# Substitutions in a minibinder against the phosphohistidine phosphatase SixA

The target is the bacterial phosphohistidine phosphatase SixA.

Target sequence: MQQILHIVRHAHASTAEPDEDRPLSQKGERQIDRLCQALRGKSLVAPNEIWHSDLKRAIETAQQLADGLELSAPLKTVDGLRPFDDPIAAAEIVDDSTHDLMVVGHEPNLSSLAAHLITGMQTLECVVFQKASILCLKRLKVGPQATPWQIEWHLHHRLFK

Starting binder: STPDERADVAEREMLVRVYAVSDREGLALVRKELAAAKKAGAHPDFIEFLEAFEKYLERKVNQ

The predicted pose of the binder on its target:
Amino acid sequence: MQQILHIVRHAHASTAEPDEDRPLSQKGERQIDRLCQALRGKSLVAPNEIWHSDLKRAIETAQQLADGLELSAPLKTVDGLRPFDDPIAAAEIVDDSTHDLMVVGHEPNLSSLAAHLITGMQTLECVVFQKASILCLKRLKVGPQATPWQIEWHLHHRLFK
Amino acid sequence: STPDERADVAEREMLVRVYAVSDREGLALVRKELAAAKKAGAHPDFIEFLEAFEKYLERKVNQ
Repeated sequence: MQQILHIVRHAHASTAEPDEDRPLSQKGERQIDRLCQALRGKSLVAPNEIWHSDLKRAIETAQQLADGLELSAPLKTVDGLRPFDDPIAAAEIVDDSTHDLMVVGHEPNLSSLAAHLITGMQTLECVVFQKASILCLKRLKVGPQATPWQIEWHLHHRLFK
Repeated sequence: STPDERADVAEREMLVRVYAVSDREGLALVRKELAAAKKAGAHPDFIEFLEAFEKYLERKVNQ
């Protein structure tokens, strides 16, 4: 059984106090719109659930992606996706899941999470996320056996200028 | 490169520098860079990153 994971870094955020309440900027909204225009109708992003951190910029990124890509997937706040959270907790929840996921979070957590899923090592940062970028990973599960997570593609909003 | 791209690079550079030293040394480094960034009027995303990093390292050092 093939399982797809999309890892998303939130789009550009405005300044605000406190940090957790920083909303997306107008620039961030345009970044997401650009991604949605490029991806809509291509069946490349079709998660069963969308997980995000509790920070406003991640929630808004998740919501705007879901709206723009016309996704019916429920949005859920998940622990372990804040910038400096231990990536192991999120990795365990992802590894225990059985369907397609999108996770929306922050650097450096996402780089460490991705490295762990791909290589098993957190000190190796093999993927770097720009704001409003999407990494697609996949694995094959056969009963209790699974391949490592493998890179399918990595999309930056700049490709669609 | 854009200002946002340079801020992203600066954040990555800080991570590399802090990973290379102890948590206490990393905290001192972040505090120094935060003070310099505020004085220079650096990119607001970089300042917010350094503030969050300082809080994280303070918790680690004080465990």

However plausible they look, the structures and binding effects described here are predictions, not measurements.

## Round 1: D45K

D45K ranks worse than the starting design, our first reference. The aspartate, on binder helix 3, forms salt bridges with target R22 and K131. With lysine the binder cannot be placed reliably, probably because positive charge now faces positive charge.

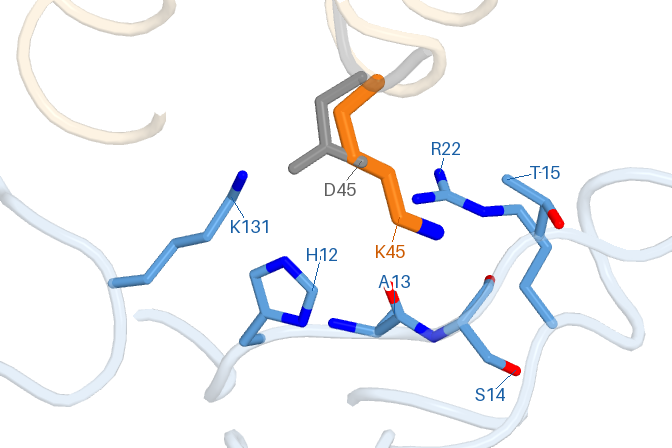
D45K overlaid on the earlier pose near target R22 and K131, with the old side chain gray, the new one orange and target residues blue. Throughout, dashed lines are the polar contacts of just the one model drawn; the text counts only contacts that most of the models share.

## Round 2: F49M

By the model, F49M is less likely to bind. The phenylalanine on helix 3 rests against target F84, whereas methionine leaves the binding mode uncertain. A flexible chain may be a poor substitute for a flat ring.

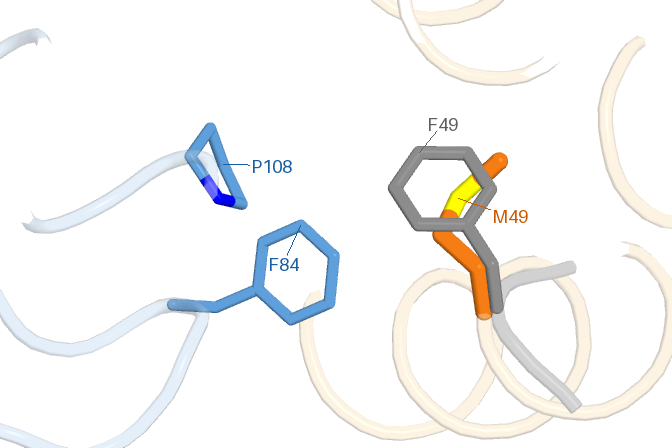
F49M beside target F84 and P108.

## Round 3: Y19G

Y19G ranks about the same and is not kept. The tyrosine on helix 1 only grazes target P108, and glycine scarcely reaches target E125. The binder shifts: its F49 and F53 leave target F84 for E107 and P108 respectively, its L15 gains target V128, and its D8 loses target R9. These changes may roughly cancel.

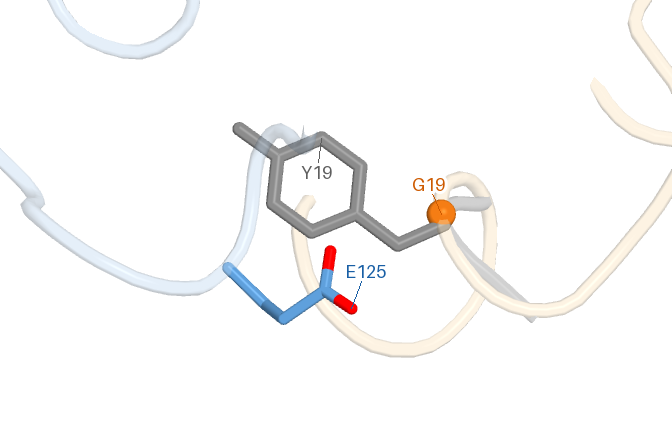
Y19G near target E125, with the old binder overlaid on the new pose.

## Round 4: E48Y

E48Y ranks far better and becomes the reference. The glutamate on helix 3 lies against target R22 but close to the like charge of D19. Tyrosine packs against target T15, D19 and R22 and hydrogen-bonds to the backbone of A16. The gain plausibly combines relief of repulsion with a fuller fit.

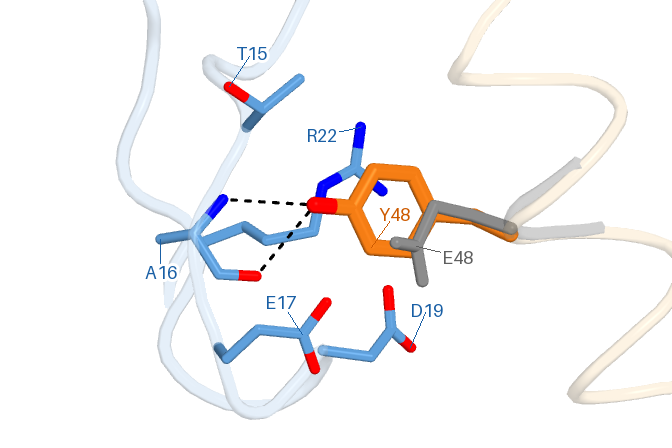
E48Y among target T15, A16, D19 and R22.

## Round 5: F53V

With F53V, the design ranks far worse. Valine on helix 3 still touches target F84, as phenylalanine does, but binder A52 loses its contact there. The smaller side chain probably covers the target ring less well.

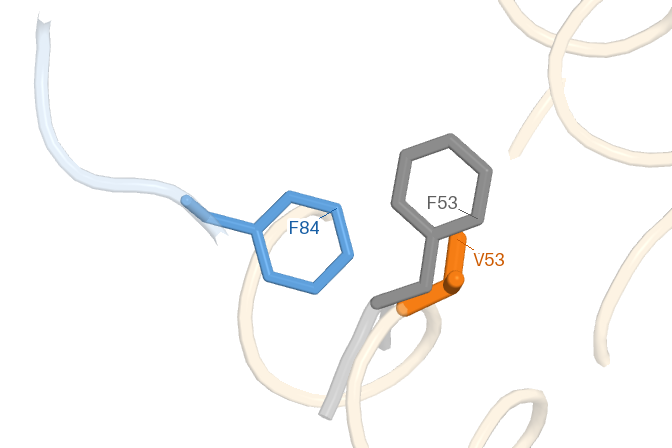
F53V beside target F84.

## Round 6: L15A

L15A is more likely to bind, by the model, and joins E48Y in the reference. Both leucine and alanine meet target P108 from helix 1. With alanine, binder Y19 and F49 also pack there and binder V16 reaches target L124, although binder A52 loses its packing against target F84. Trimming this side chain seems to let its neighbours settle closer.

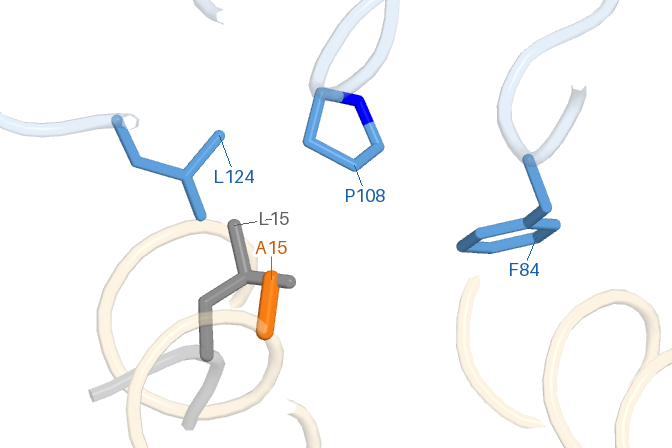
L15A with target F84, P108 and L124.

## Round 7: F53H

F53H ranks far worse. Phenylalanine sits against target F84, while the histidine variant yields no trustworthy arrangement of the complex. Histidine is aromatic but smaller and more polar, which suggests that a ring alone is not enough.

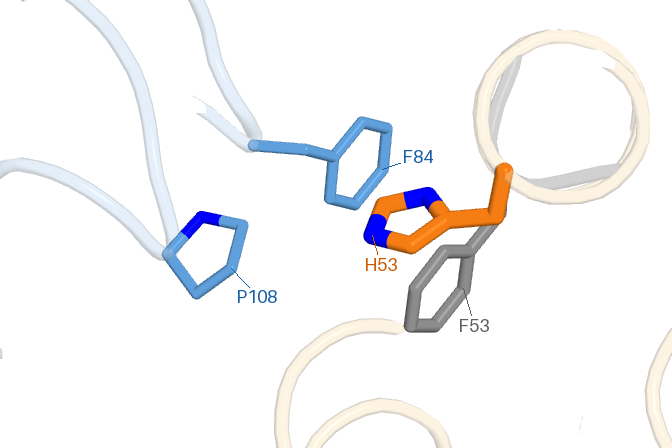
F53H overlaid on the earlier pose near target F84 and P108.

## Round 8: F53I

The model makes F53I less likely to bind. Isoleucine keeps the contact with target F84, but binder F49 comes away from target P108. Taken with valine and histidine, this points to a need for both the shape and the hydrophobicity of phenylalanine.

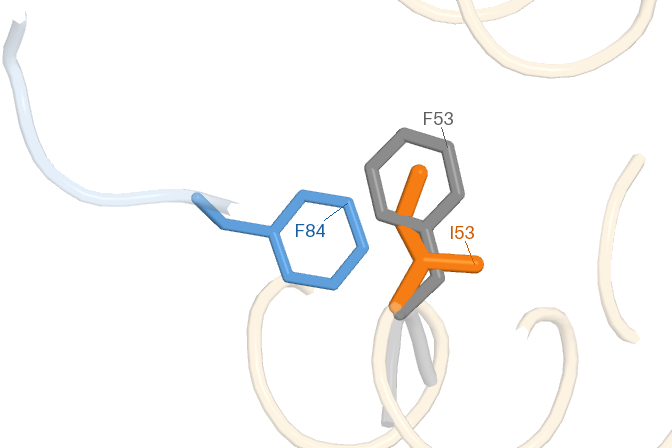
F53I next to target F84.

## Round 9: A52M

A52M ranks worse. Alanine on helix 3 only brushes target D19 and F84, whereas methionine packs against target D19 and P83. The added contact does not explain the decline, though covering a carboxylate with a nonpolar chain could be costly.

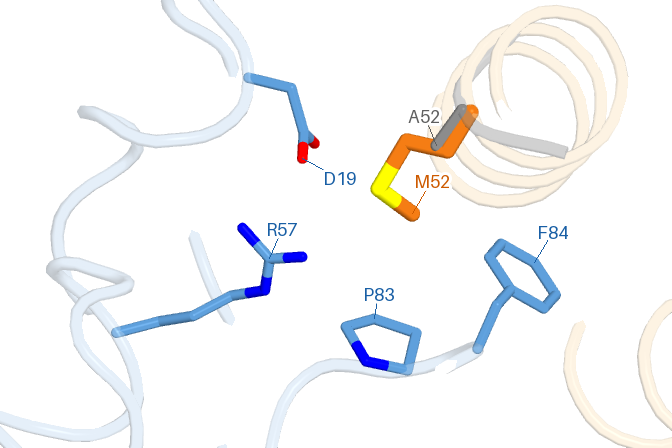
A52M near target D19, P83 and F84.

## Round 10: Y19I

Y19I is far less likely to bind, by the model. Tyrosine now lies against target P108 and L124, and isoleucine makes no lasting contact. Binder V16 and R12 also lose their respective packing and backbone hydrogen bond with target L124, and binder D4 loses its hydrogen bond to target H12. Glycine was tolerated before L15A, so the ring may matter only once it is seated.

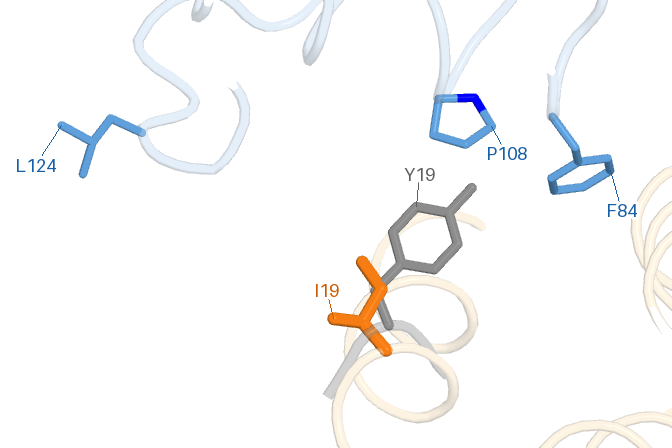
Y19I with target F84, P108 and L124.

## Round 11: D4Y

D4Y ranks worse than the reference. The aspartate on helix 1 hydrogen-bonds to target H12 and pairs with K27. Tyrosine packs against both and hydrogen-bonds to target Q31, while binder E11 gains a salt bridge to target R9. Apparently these do not repay the lost charge pair.

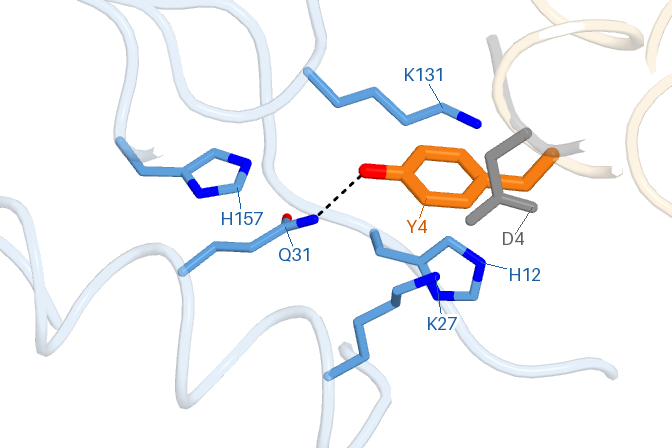
D4Y among target H12, K27 and Q31.

## Round 12: Y48E

Restoring glutamate with Y48E ranks far worse. It still touches target T15 and R22, even forming a salt bridge with the latter, but gives up the hydrogen bond to the target A16 backbone and returns negative charge beside D19. Binder R12 also loses its salt bridge to target E107. This supports the reading of round 4.

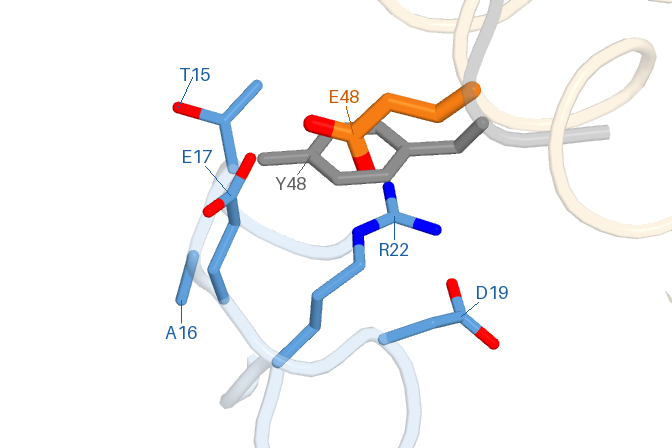
Y48E with target T15, A16, D19 and R22.

## Round 13: V16L

V16L leaves the ranking essentially unchanged, so valine stays. Either side chain meets target L124 from helix 1. Binder R12 gains packing against that leucine but loses its bonds to target E107 and S111, perhaps an even trade.

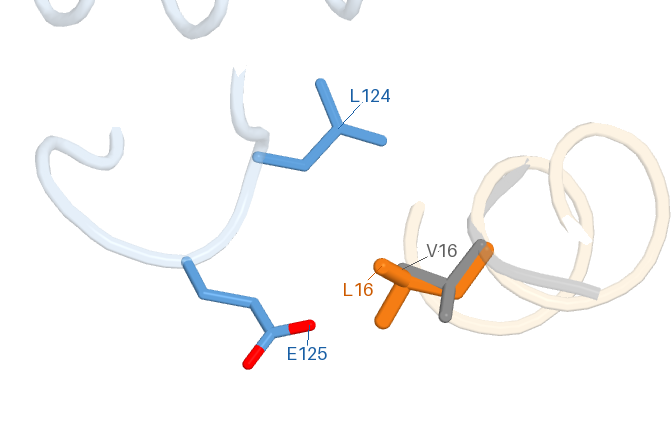
V16L beside target L124 and E125.

## Round 14: F49I

By the model, F49I is far less likely to bind. Phenylalanine here spans target F84 and P108, and with isoleucine no dependable placement emerges. A side chain branched close to the backbone probably cannot fill the same space.

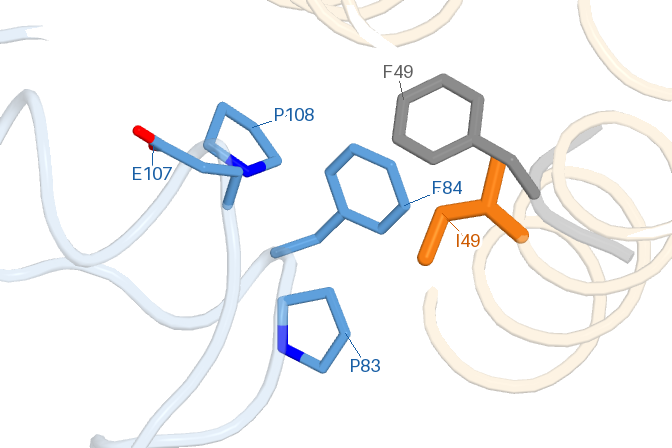
F49I near target P83, F84, E107 and P108.

## Round 15: D45M

D45M ranks far worse. Methionine leans against target R22 but cannot replace the salt bridges to R22 and K131. Binder R12 also switches to target E125, abandoning its bonds to E107, S111 and the L124 backbone. Since lysine fares poorly too, negative charge looks like the important feature at position 45.

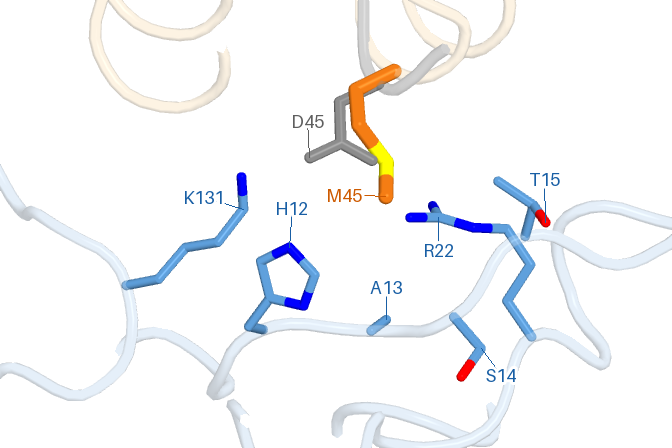
D45M with target T15, R22 and K131.

## Round 16: F49V

The F49V variant ranks far worse. In place of a ring seated against target F84 and P108, valine leaves the binder's position unresolved. Methionine, isoleucine and valine are all hydrophobic, so the preference is probably for a broad aromatic face.

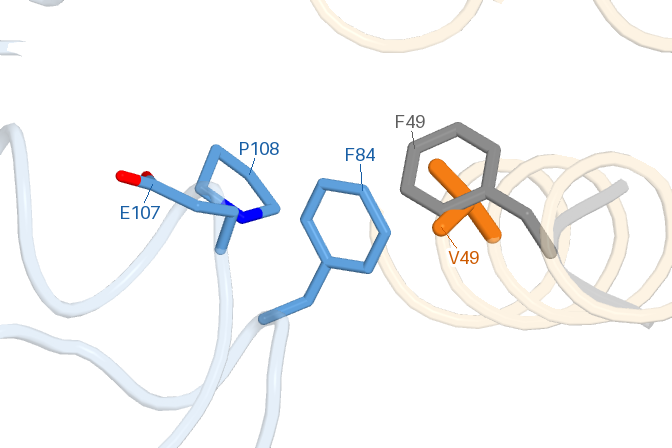
F49V near target F84, E107 and P108.

## Round 17: P3D

P3D is about as likely to bind as the reference, by the model, and is not carried forward. Neither residue, at the start of helix 1, keeps any contact with the target, which fits the lack of effect.

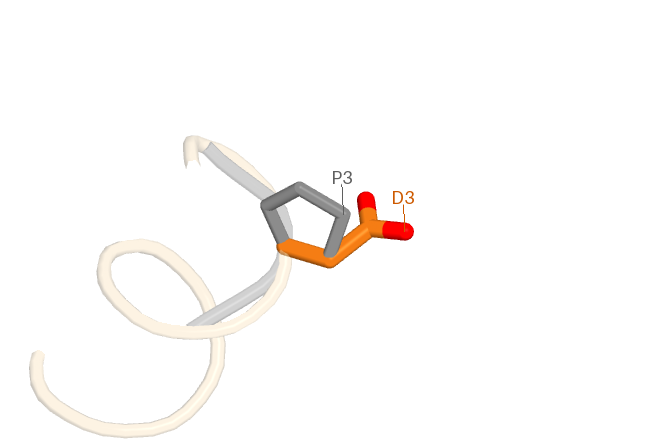
P3D, with no target residue close enough to draw.

## Round 18: V16K

V16K ranks better and is kept. Lysine preserves valine's packing against target L124 and adds a salt bridge to E125. Its methylenes can lie along the leucine while its amine reaches the carboxylate. As V16L makes little difference, the charge is the likely source of the gain.

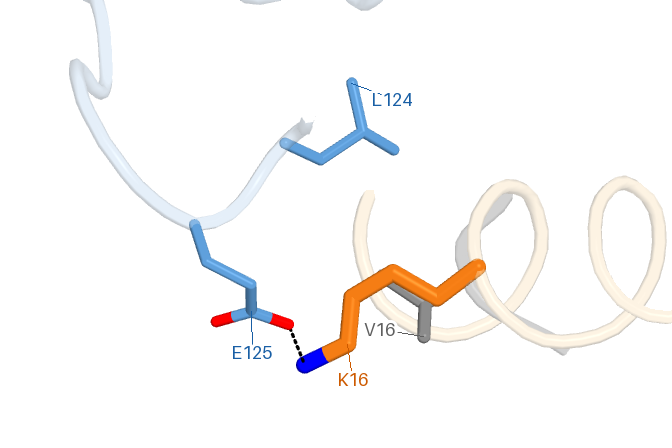
V16K beside target L124 and E125.

## L15A+V16K+E48Y

The best design overall carries L15A+V16K+E48Y. It ranks far better than the start, and its interface is predicted with confidence.

Final binder: STPDERADVAEREMAKRVYAVSDREGLALVRKELAAAKKAGAHPDFIYFLEAFEKYLERKVNQ

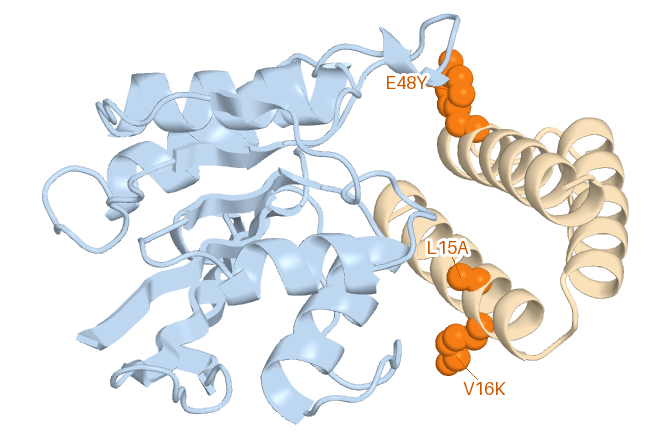
The whole final complex, with the target pale blue, the binder pale orange and the side chains of L15A+V16K+E48Y as orange spheres.

## What SixA wants from a binder

On binder helix 3, the predictions favor aromatic side chains around target F84: phenylalanine at 49, which also reaches target P108, and at 53, alongside the untested Y56. They also favor aspartate at 45, facing target R22 and K131, and tyrosine at 48, which packs beside target D19 without a competing charge and hydrogen-bonds to the A16 backbone.

On helix 1, they favor a small residue at 15, apparently making room for binder Y19 against target P108 and L124. Lysine at 16 suits the nonpolar and acidic pairing of target L124 and E125, and aspartate at 4 complements target K27.

They disfavor aliphatic or more polar replacements for the seated rings, an acid at binder position 48, loss of the acids at 4 and 45, and extra bulk at 15 or 52, even where it adds contact.